The target is a Ubiquitin-like domain-containing protein from Macrosiphini; the sequence may be just one domain of it: MASAFPFGAANGEASKDEKPSSTTNGKAPAAGDQHIRIRVITSDMTNEVHFRLRKEVPMIRMKRAYAEKLGHNLNELRYVFDGRRITDTDTPKSLGMVNDDVVEIYQERTGGGM
The starting binder is a 68-residue minibinder: SLENGIEMVIILKSGLTLRAVFDEVPREMYFDVEEARRVLRAYGITAKSDEEAQIKIQELINRLFAQQ

Computed backbone of the complex, before any changes:
Amino acid sequence: MASAFPFGAANGEASKDEKPSSTTNGKAPAAGDQHIRIRVITSDMTNEVHFRLRKEVPMIRMKRAYAEKLGHNLNELRYVFDGRRITDTDTPKSLGMVNDDVVEIYQERTGGGM
Amino acid sequence: SLENGIEMVIILKSGLTLRAVFDEVPREMYFDVEEARRVLRAYGITAKSDEEAQIKIQELINRLFAQQ
């Protein structure tokens, strides 16, 4: 179980107290129903990163994490969901995201070198 | 509020995965040390401490994802 959080995100089983009709045997459940897993894929399909975050977290948090850990400047990337650019204040909830939804990454500018 | 609790999993071409957990304060992101060491070993890299593993895995990831 050390890293398995996707197993209840959609049906609430992995979230805290997600057992329908009952509190989960007094054992603190994983927070699956308050979290969403999304797939972040570069436009050339060479890189894929998964994020798990609370549905109310501003997407600036995801953008910063991606850029910093993969060696990009924050402003050089554009994040797109469902054909629309994701803003910093969007949340998975406000975007209507569900588990395994895809966010595409594009270069914001390609002058000079690209 | 709820800025903590972001988890990121990088999918490597080898099929290995590398998890990072993000704290809001300080704004630092830490890879899972056991997974980082596993990935480093797959690339022939050893680390003498957890801190060294964090440095080396970040350098490796930067090279792998910056070069295509």
């Amino acid at each position: 179980m050390a890293s398995a959080f996707p197993f209840g995100a959609a049906n609430g089983e992995a979230s805290k107290d997600e057992k329908p009709s009952s509190t989960t045997n007094g054992k603190a459940p994983a927070a699956g129903d308050q979290h969403i897993r999304i797939r972040v894929i570069t436009s050339d399909m060479t890189n894929e990163v998964h994020f798990r975050l609370r549905k109310e977290v501003p997407m600036i948090r995801m953008k910063r994490a991606y850029a910093e850990k993969l060696g990009h400047n924050l402003n050089e990337l554009r994040y797109v969901f469902d054909g629309r650019r994701i803003t910093d204040t969007d949340t998975p909830k406000s975007l209507g995201m569900v588990n395994d939804d895809v966010v595409e990454i594009y270069q914001e500018r390609t002058g000079g070198g690209m | 509020s709820l800025e903590n609790g972001i988890e990121m999993v990088i999918i490597l071409k080898s099929g290995l995965t590398l998890r990072a957990v993000f704290d809001e304060v300080p704004r630092e992101m830490y890879f899972d040390v056991e997974e980082a060491r596993r990935v480093l070993r797959a690339y022939g890299i050893t680390a003498k401490s957890d801190e060294e593993a964090q440095i080396k895995i970040q350098e490796l990831i930067n090279r792998l994802f910056a070069q295509q």
Every structure and every outcome below is computed, and no laboratory measurement of affinity backs any of them.

The first candidate carries a single edit, M29L, on the binder's third strand. In the starting design, which is the first incumbent, M29 rests against the target's A65 and K69, and its backbone hydrogen-bonds to K69. The edit trades one greasy side chain for another of similar size. The candidate is predicted to bind about as tightly as the incumbent, so the starting design stays. L29 keeps all of M29's contacts, and nearby M8 additionally reaches the target's Y66 and L70. The likely reason for the tie is that size and greasiness hardly change.

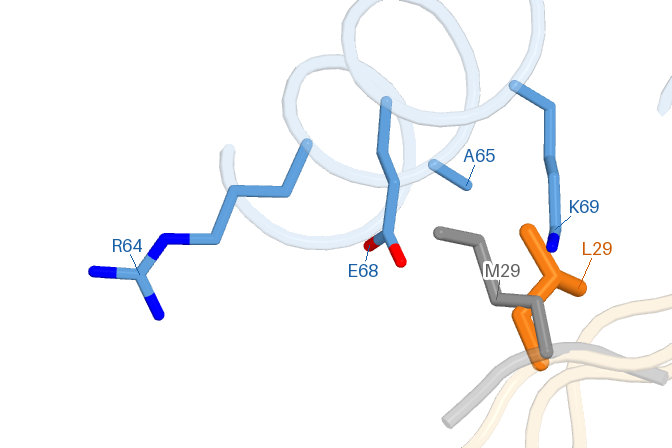
Close-up of M29L, with the old side chain in gray, the new one in orange and the target's R64, A65, E68 and K69 in blue. In every panel, a dashed line is a polar contact in that particular model; a bond that most other predictions lack is treated as absent in the text.

Next come three edits together: E3D, G5L and F65N. E3 sits in the loop before the first strand and has no lasting contact with the target. G5 starts that strand and only grazes the target's R52 and L53. F65, on the binder's second helix, lies against the target's N47 and L70. This candidate scores below the incumbent, which is kept. D3 and L5 make only marginal contacts, D3 with H35 and L5 with H35, R52 and L53. N65 hydrogen-bonds through its side chain to N47 and to the backbone of L70. So hydrogen bonds replace greasy contact at position 65, and that may be a poor exchange beside L70, but the three edits can't be separated here.

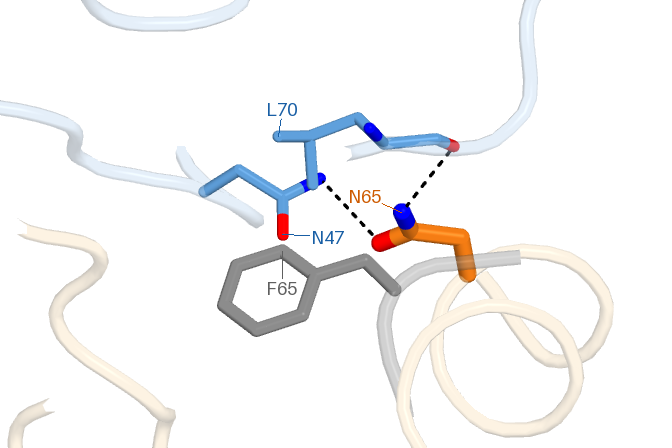
Close-up of F65N, with the target's N47 and L70 drawn.

Another candidate has Q68G, at the very end of the binder chain. Q68 hydrogen-bonds to the target's T46, and glycine has no side chain to do the same. Computed binding is essentially unchanged, and the incumbent remains in place. G68 makes no lasting contact with the target, so the T46 hydrogen bond disappears at no visible cost. The inference is that this polar contact at the chain end contributes little to the prediction.

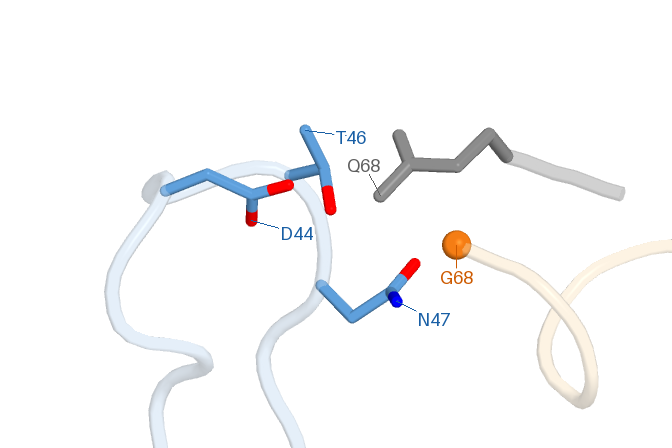
Close-up of Q68G, with the target's D44, T46 and N47 drawn.

At the other end of the chain, the edit is L2M, in the loop ahead of the first strand. L2 has no lasting contact with the target in the incumbent. The candidate scores level with the incumbent, which carries on. M2 now lies against the target's R52, its backbone hydrogen-bonds to H35, and Q58 on the second helix leans on K69. Extra contacts that bring no predicted gain are a useful reminder that counting contacts is not the same as predicting affinity.

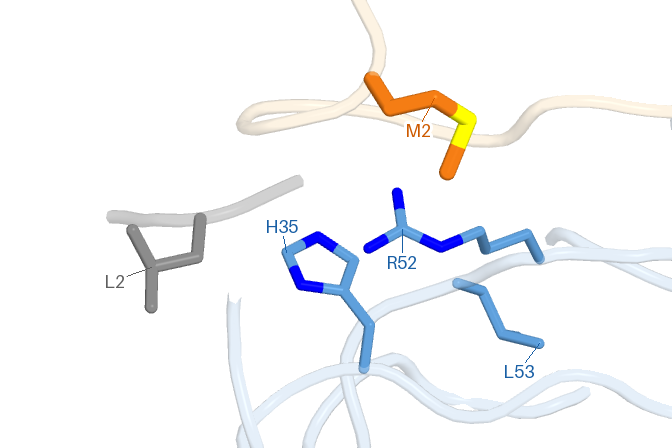
Close-up of L2M, with the old binder laid onto the new pose and the target's H35, R52 and L53 drawn.

The next candidate combines I10T, Q58M and F65D. I10, on the first strand, sits against the target's L70. Q58, on the second helix, uses its side chain to hydrogen-bond to K69, both to its side chain and to its backbone. F65 covers N47 and L70, as before. The triple edit is predicted to bind far more weakly, and the incumbent stays. The model gives no reliable placement for this variant, so its new contacts can't be read. Two of the edits put polar or charged groups where greasy ones had met L70, which probably hurts, though the share of each edit is unknown.

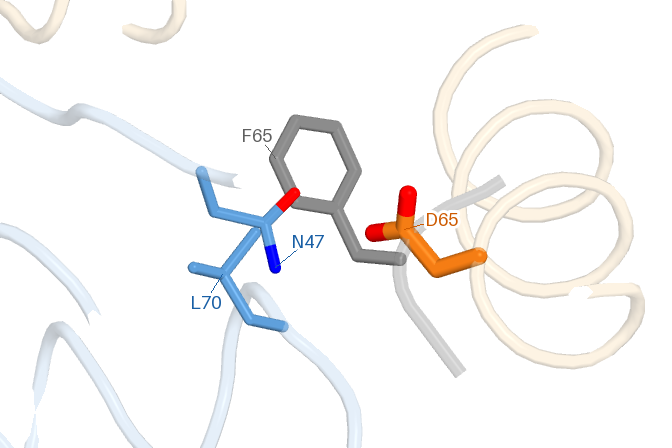
Close-up of F65D, with the variant laid onto the earlier design's pose and the target's N47 and L70 drawn.

G5L returns in different company, alongside V9E and V25I. G5 grazes R52 and L53 of the target. V9, in the middle of the first strand, pairs with the target's H50 through backbone hydrogen bonding. V25 sits in a loop without lasting target contact. The candidate is expected to have reduced affinity, and the incumbent holds. The direct contacts of all three positions read the same as before: E9 even keeps the backbone pairing with H50. I6 and M8 pick up a few extra greasy contacts, with L53, A65 and Y66. The contacts therefore don't explain the drop, and nothing here says which edit causes it.

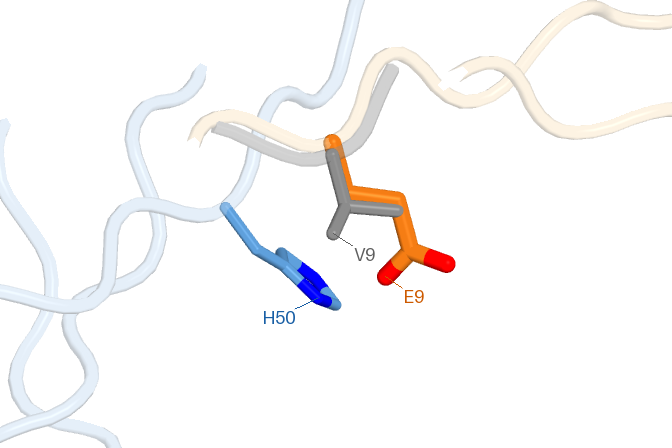
Close-up of V9E, with the target's H50 drawn.

Now I6T, E24A and I61E together. I6, on the first strand, lies against the target's F51 and R61. E24, in a loop, forms a salt bridge with R61. I61, on the second helix, lightly brushes K69 and L70. Computed binding goes down by a large margin, so the incumbent is unchanged. Again the predicted placement is too uncertain to read contacts from. The set removes greasy surface at position 6 and a negative charge facing R61, and both losses are plausible contributors, but this candidate can't rank them.

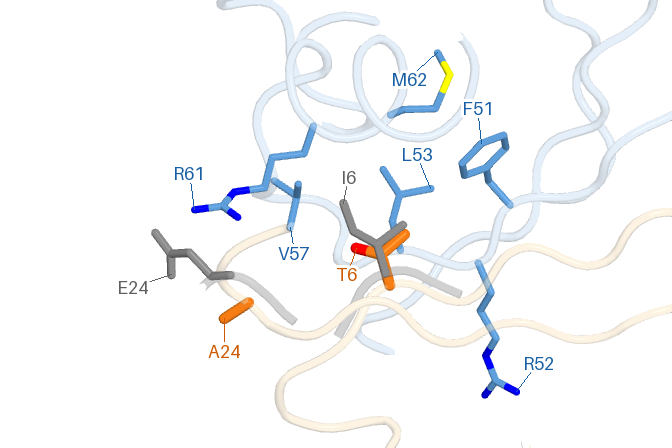
Close-up of I6T and E24A, with the target's F51, R52, L53, V57, R61 and M62 drawn.

E24D looks at the same loop position alone. E24 lies along R61 and forms a salt bridge with it; aspartate carries the same negative charge on a shorter side chain. The result is a tie, and the incumbent stays. D24 loses the lasting contact with R61, yet the prediction doesn't suffer. A reasonable inference is that a negative charge in this neighborhood is enough, even without a well-formed salt bridge in the model.

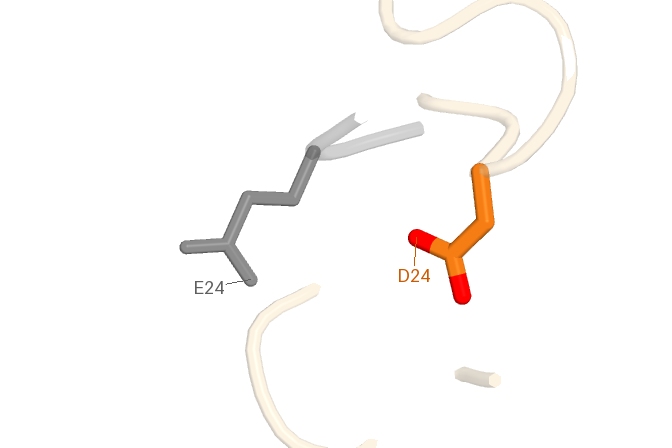
Close-up of E24D, with the old binder laid onto the new pose and no target residue close enough to be drawn.

The following candidate is M8K, on the first strand. M8 sits among the target's V49, F51 and K69, so the edit brings a positive charge into a mostly greasy setting that also holds a lysine. It scores below the incumbent, which is retained. K8 still lies against V49 and F51, adds L70, and hydrogen-bonds through its side chain to the backbone of A65. Meanwhile three contacts with K69 vanish, from M29, F31 and Q58. The probable reason is that a charged side chain is a poor match for greasy V49 and F51, and is repelled by K69.

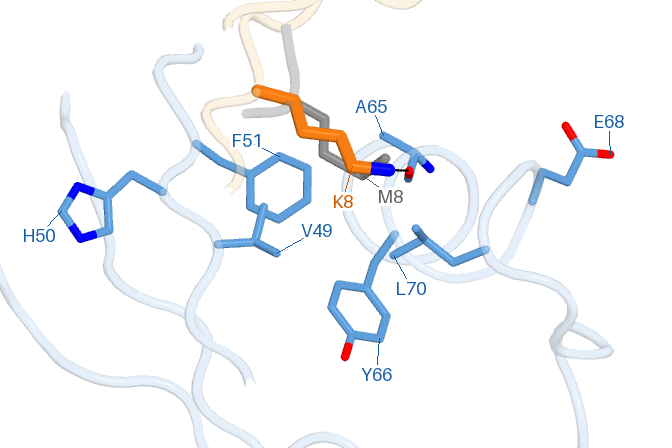
Close-up of M8K, with the target's V49, H50, F51, A65, Y66, E68 and L70 drawn.

Here three glutamates change at once: E3P in the loop before the first strand, E28Q on the third strand and E34A on the first helix. None has a lasting contact with the target. Each edit removes a negative charge from the binder. This candidate is predicted to bind far more tightly and becomes the new incumbent, carrying all three edits forward. P3, Q28 and A34 also make no lasting target contact. Around them the interface rearranges: M8 reaches A65, I10 moves from L70 to V49, F22 gains R64, while M29 and F31 lose contacts with K69. These shifts don't account for so large a gain, and no single edit can claim it.

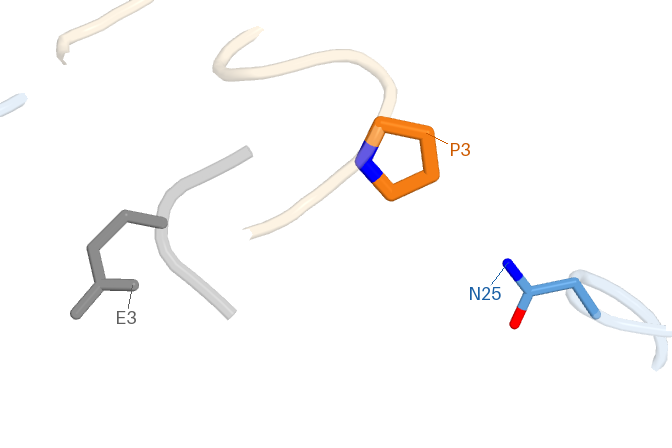
Close-up of E3P, with the old binder laid onto the new pose and the target's N25 drawn.

Against this new incumbent, the next edit is I61L, on the second helix. I61 only grazes the target's K69. Leucine is the same size and just as greasy, with a different branching. The two designs come out about even, and the incumbent stays. L61 now lies against L70, while M8 loses its contact with A65. One greasy contact gained and one lost fits a tie.

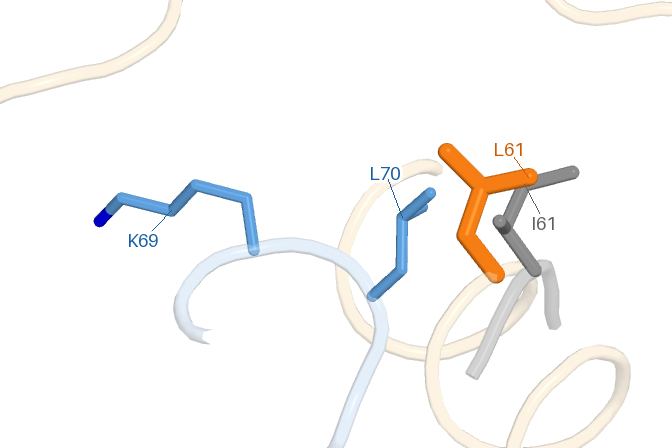
Close-up of I61L, with the target's K69 and L70 drawn.

F22I affects the second strand. F22 lies across the target's R64, A65 and E68, and isoleucine is smaller and not aromatic. Predicted affinity barely moves, and the incumbent is kept. I22 holds on to A65 only. M8 gains Y66 and L70, I10 gains L70, and E7 loses its salt bridge with R52. It seems that an aromatic ring isn't required at position 22, and that a smaller greasy side chain will do.

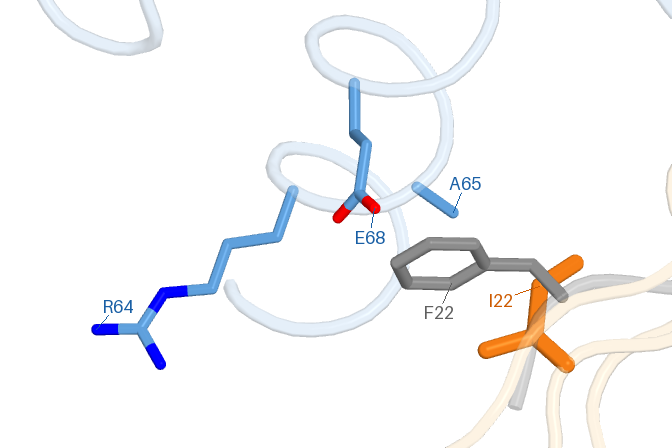
Close-up of F22I, with the target's R64, A65 and E68 drawn.

Then M8F, L12A and F65A arrive together. M8 meets V49, F51 and A65 in the incumbent. L12, at the far end of the first strand, has no lasting target contact. F65 covers N47, V49 and L70. The candidate falls far below the incumbent in predicted binding, so nothing carries over. Its placement can't be trusted, which leaves the new contacts unknown. Two of the edits cut large greasy side chains down to alanine, a likely source of trouble, but the blame can't be divided.

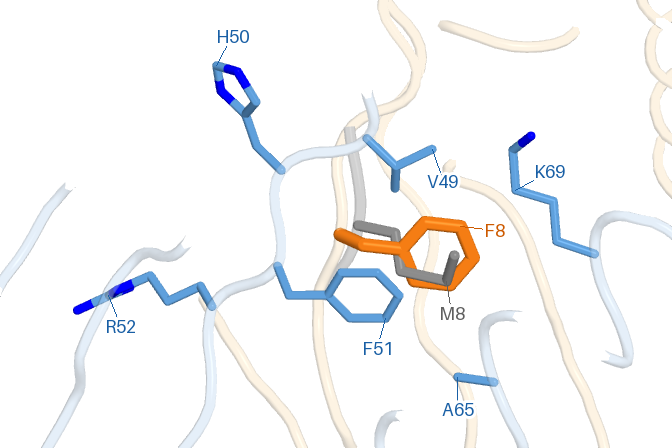
Close-up of M8F, with the target's V49, H50, F51, R52, A65 and K69 drawn.

L12E changes position 12 by itself. L12 makes no lasting contact with the target, so a look at the interface alone would call it a free position. The edit puts a negative charge in place of a greasy side chain. Computed binding drops steeply, and the incumbent stays. E12 comes just within reach of the target's N47, and no other contact change is seen. The contacts don't explain the size of the loss. It may be that leucine's greasiness matters within the binder itself, but that is only an inference.

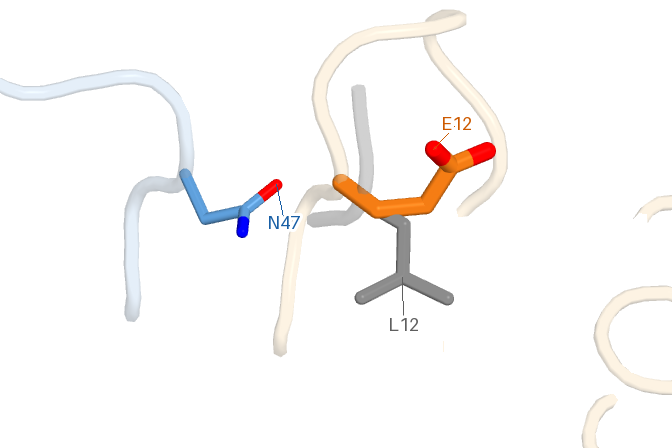
Close-up of L12E, with the target's N47 drawn.

The loop position 24 comes up again with E24L. In this incumbent E24 lies against R61 and forms its salt bridge with R64. Leucine has a comparable reach but no charge. The candidate is predicted to bind far more weakly, and the incumbent is unchanged. L24 still touches R61, but the salt bridge is gone, and M8 loses A65. With two target arginines nearby, the missing negative charge is the likely reason.

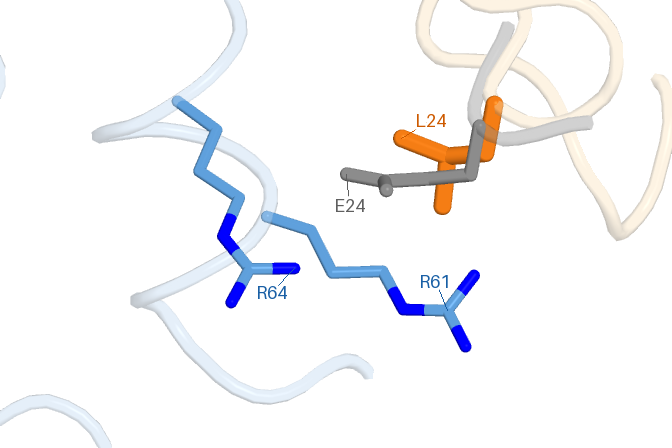
Close-up of E24L, with the target's R61 and R64 drawn.

I6Y swaps a medium-sized greasy side chain on the first strand for a larger aromatic one with a polar hydroxyl. I6 sits against F51 and R61. The edit is expected to reduce affinity, and the incumbent remains. Y6 touches L53, R61 and A65 but no longer F51, and the whole binder shifts on the target. M8 loses A65, I10 loses V49 and F22 loses R64, while Q58 gains a hydrogen bond to K69. Tyrosine's extra bulk is the probable cause.

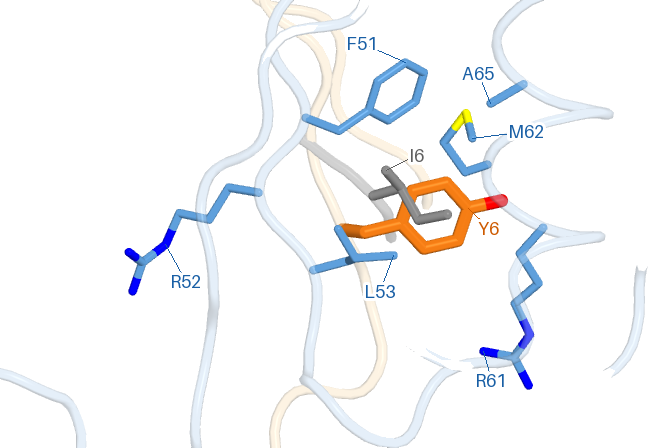
Close-up of I6Y, with the target's F51, R52, L53, R61, M62 and A65 drawn.

Position 6 changes once more in a set of I6N, I11R and R27K. I6 still meets F51 and R61. I11, further along the same strand, pairs by backbone hydrogen bonds with E48 and lies against E48 and H50. R27, on the third strand, forms a salt bridge with E68, although the like-charged R64 is close. This candidate scores below the incumbent, which stays in place. N6 moves to L53 and hydrogen-bonds to the backbone of R54. R11 keeps only the backbone pairing with E48, K27 has no lasting contact, and the binder again shifts. Greasy contact is lost at positions 6 and 11 and a salt bridge at 27; any of these could matter, and the set doesn't say which.

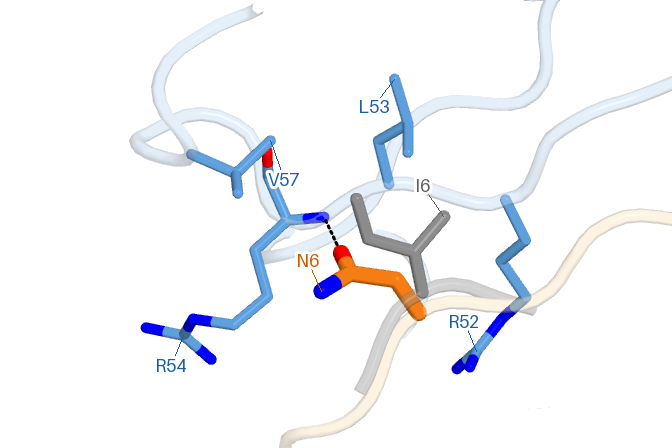
Close-up of I6N, with the old binder laid onto the new pose and the target's R52, L53, R54 and V57 drawn.

G5K returns to the start of the first strand. G5 only grazes R61 in the incumbent, and the edit brings a positive charge near that arginine. The candidate scores above the incumbent and replaces it, so K5 is carried forward. K5 itself still just grazes R61. P3 gains a backbone hydrogen bond to R61 and I6 reaches A65, whereas M8 loses A65, F22 loses R64 and E24 loses its salt bridge with R64. Like charges at K5 and R61 can't explain a gain, and the mixed contact changes leave the reason open.

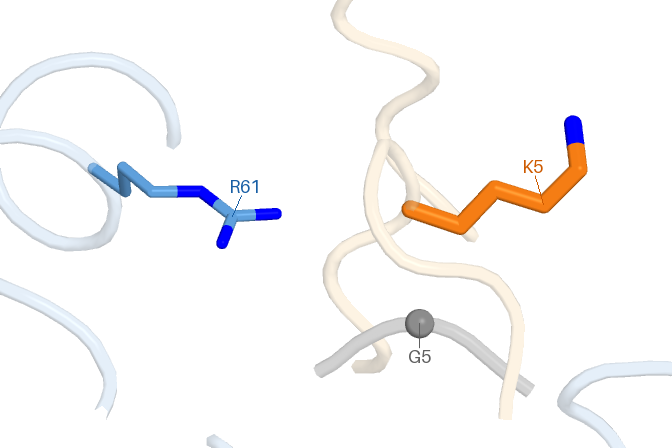
Close-up of G5K, with the target's R61 drawn.

With K5 in place, the edit is P26K, in the loop leading into the third strand. P26 has no lasting contact with the target, and lysine adds a positive charge. Computed binding goes up, and this candidate becomes the incumbent. K26 doesn't settle against the target either, so the improvement has no visible source in the contacts.

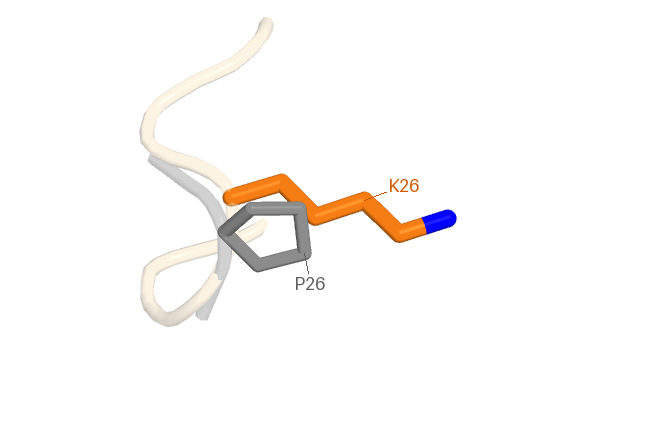
Close-up of P26K, with no target residue close enough to be drawn.

That candidate is the best design overall. It differs from the start by E3P, G5K, P26K, E28Q and E34A, and it is predicted to bind far more tightly: SLPNKIEMVIILKSGLTLRAVFDEVKRQMYFDVAEARRVLRAYGITAKSDEEAQIKIQELINRLFAQQ

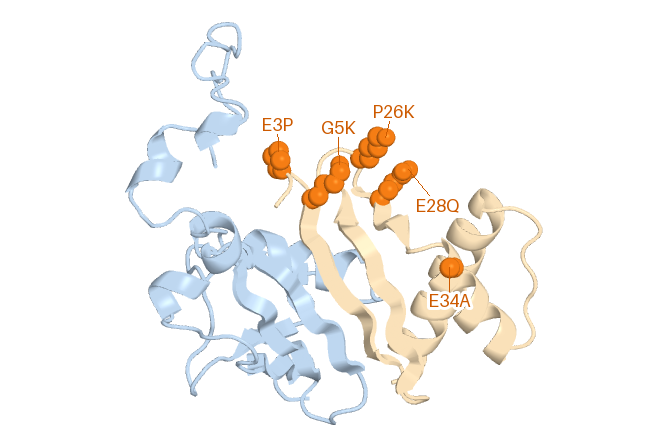
The whole final complex, with the target in pale blue, the binder in pale orange and the side chains that differ from the start as orange spheres.

What does this target want from a binder? The predictions favor a first strand that pairs with the target's E48, H50 and R52 through its backbone, at I11, V9 and E7, while its side chains cover a greasy patch. At position 6 they favor a medium-sized greasy side chain beside F51, L53, R61 and A65. Tyrosine alone lowers the prediction there, and threonine and asparagine appear only in sets that fall. At position 8, next to V49 and F51, methionine is the safe choice: lysine alone does worse, and phenylalanine is seen only in a failing set.

Position 24 should stay negative near R61 and R64. Aspartate ties with glutamate, leucine does far worse, and alanine shows up only in a set that fares badly. Around the target's A65, K69 and L70, greasy side chains are interchangeable at some positions: M29L, F22I and I61L all come out even. F65, against N47, V49, Y66 and L70, is best left alone, since asparagine, aspartate and alanine all sit in losing sets, though none is tried by itself. R27 and its salt bridge with E68 deserve the same caution, for the same reason.

Two lessons reach beyond the contacts. L12 doesn't touch the target, yet a glutamate there is very costly in the predictions, so a residue away from the interface isn't automatically free to change. And every edit kept in the final design lies at a position with little or no target contact, and each moves the binder's charge in the positive direction. That pattern is suggestive rather than proven, and it doesn't extend to the greasy patch, where M8K loses. The predictions favor leaving the central contacts alone and looking for gains around the edge.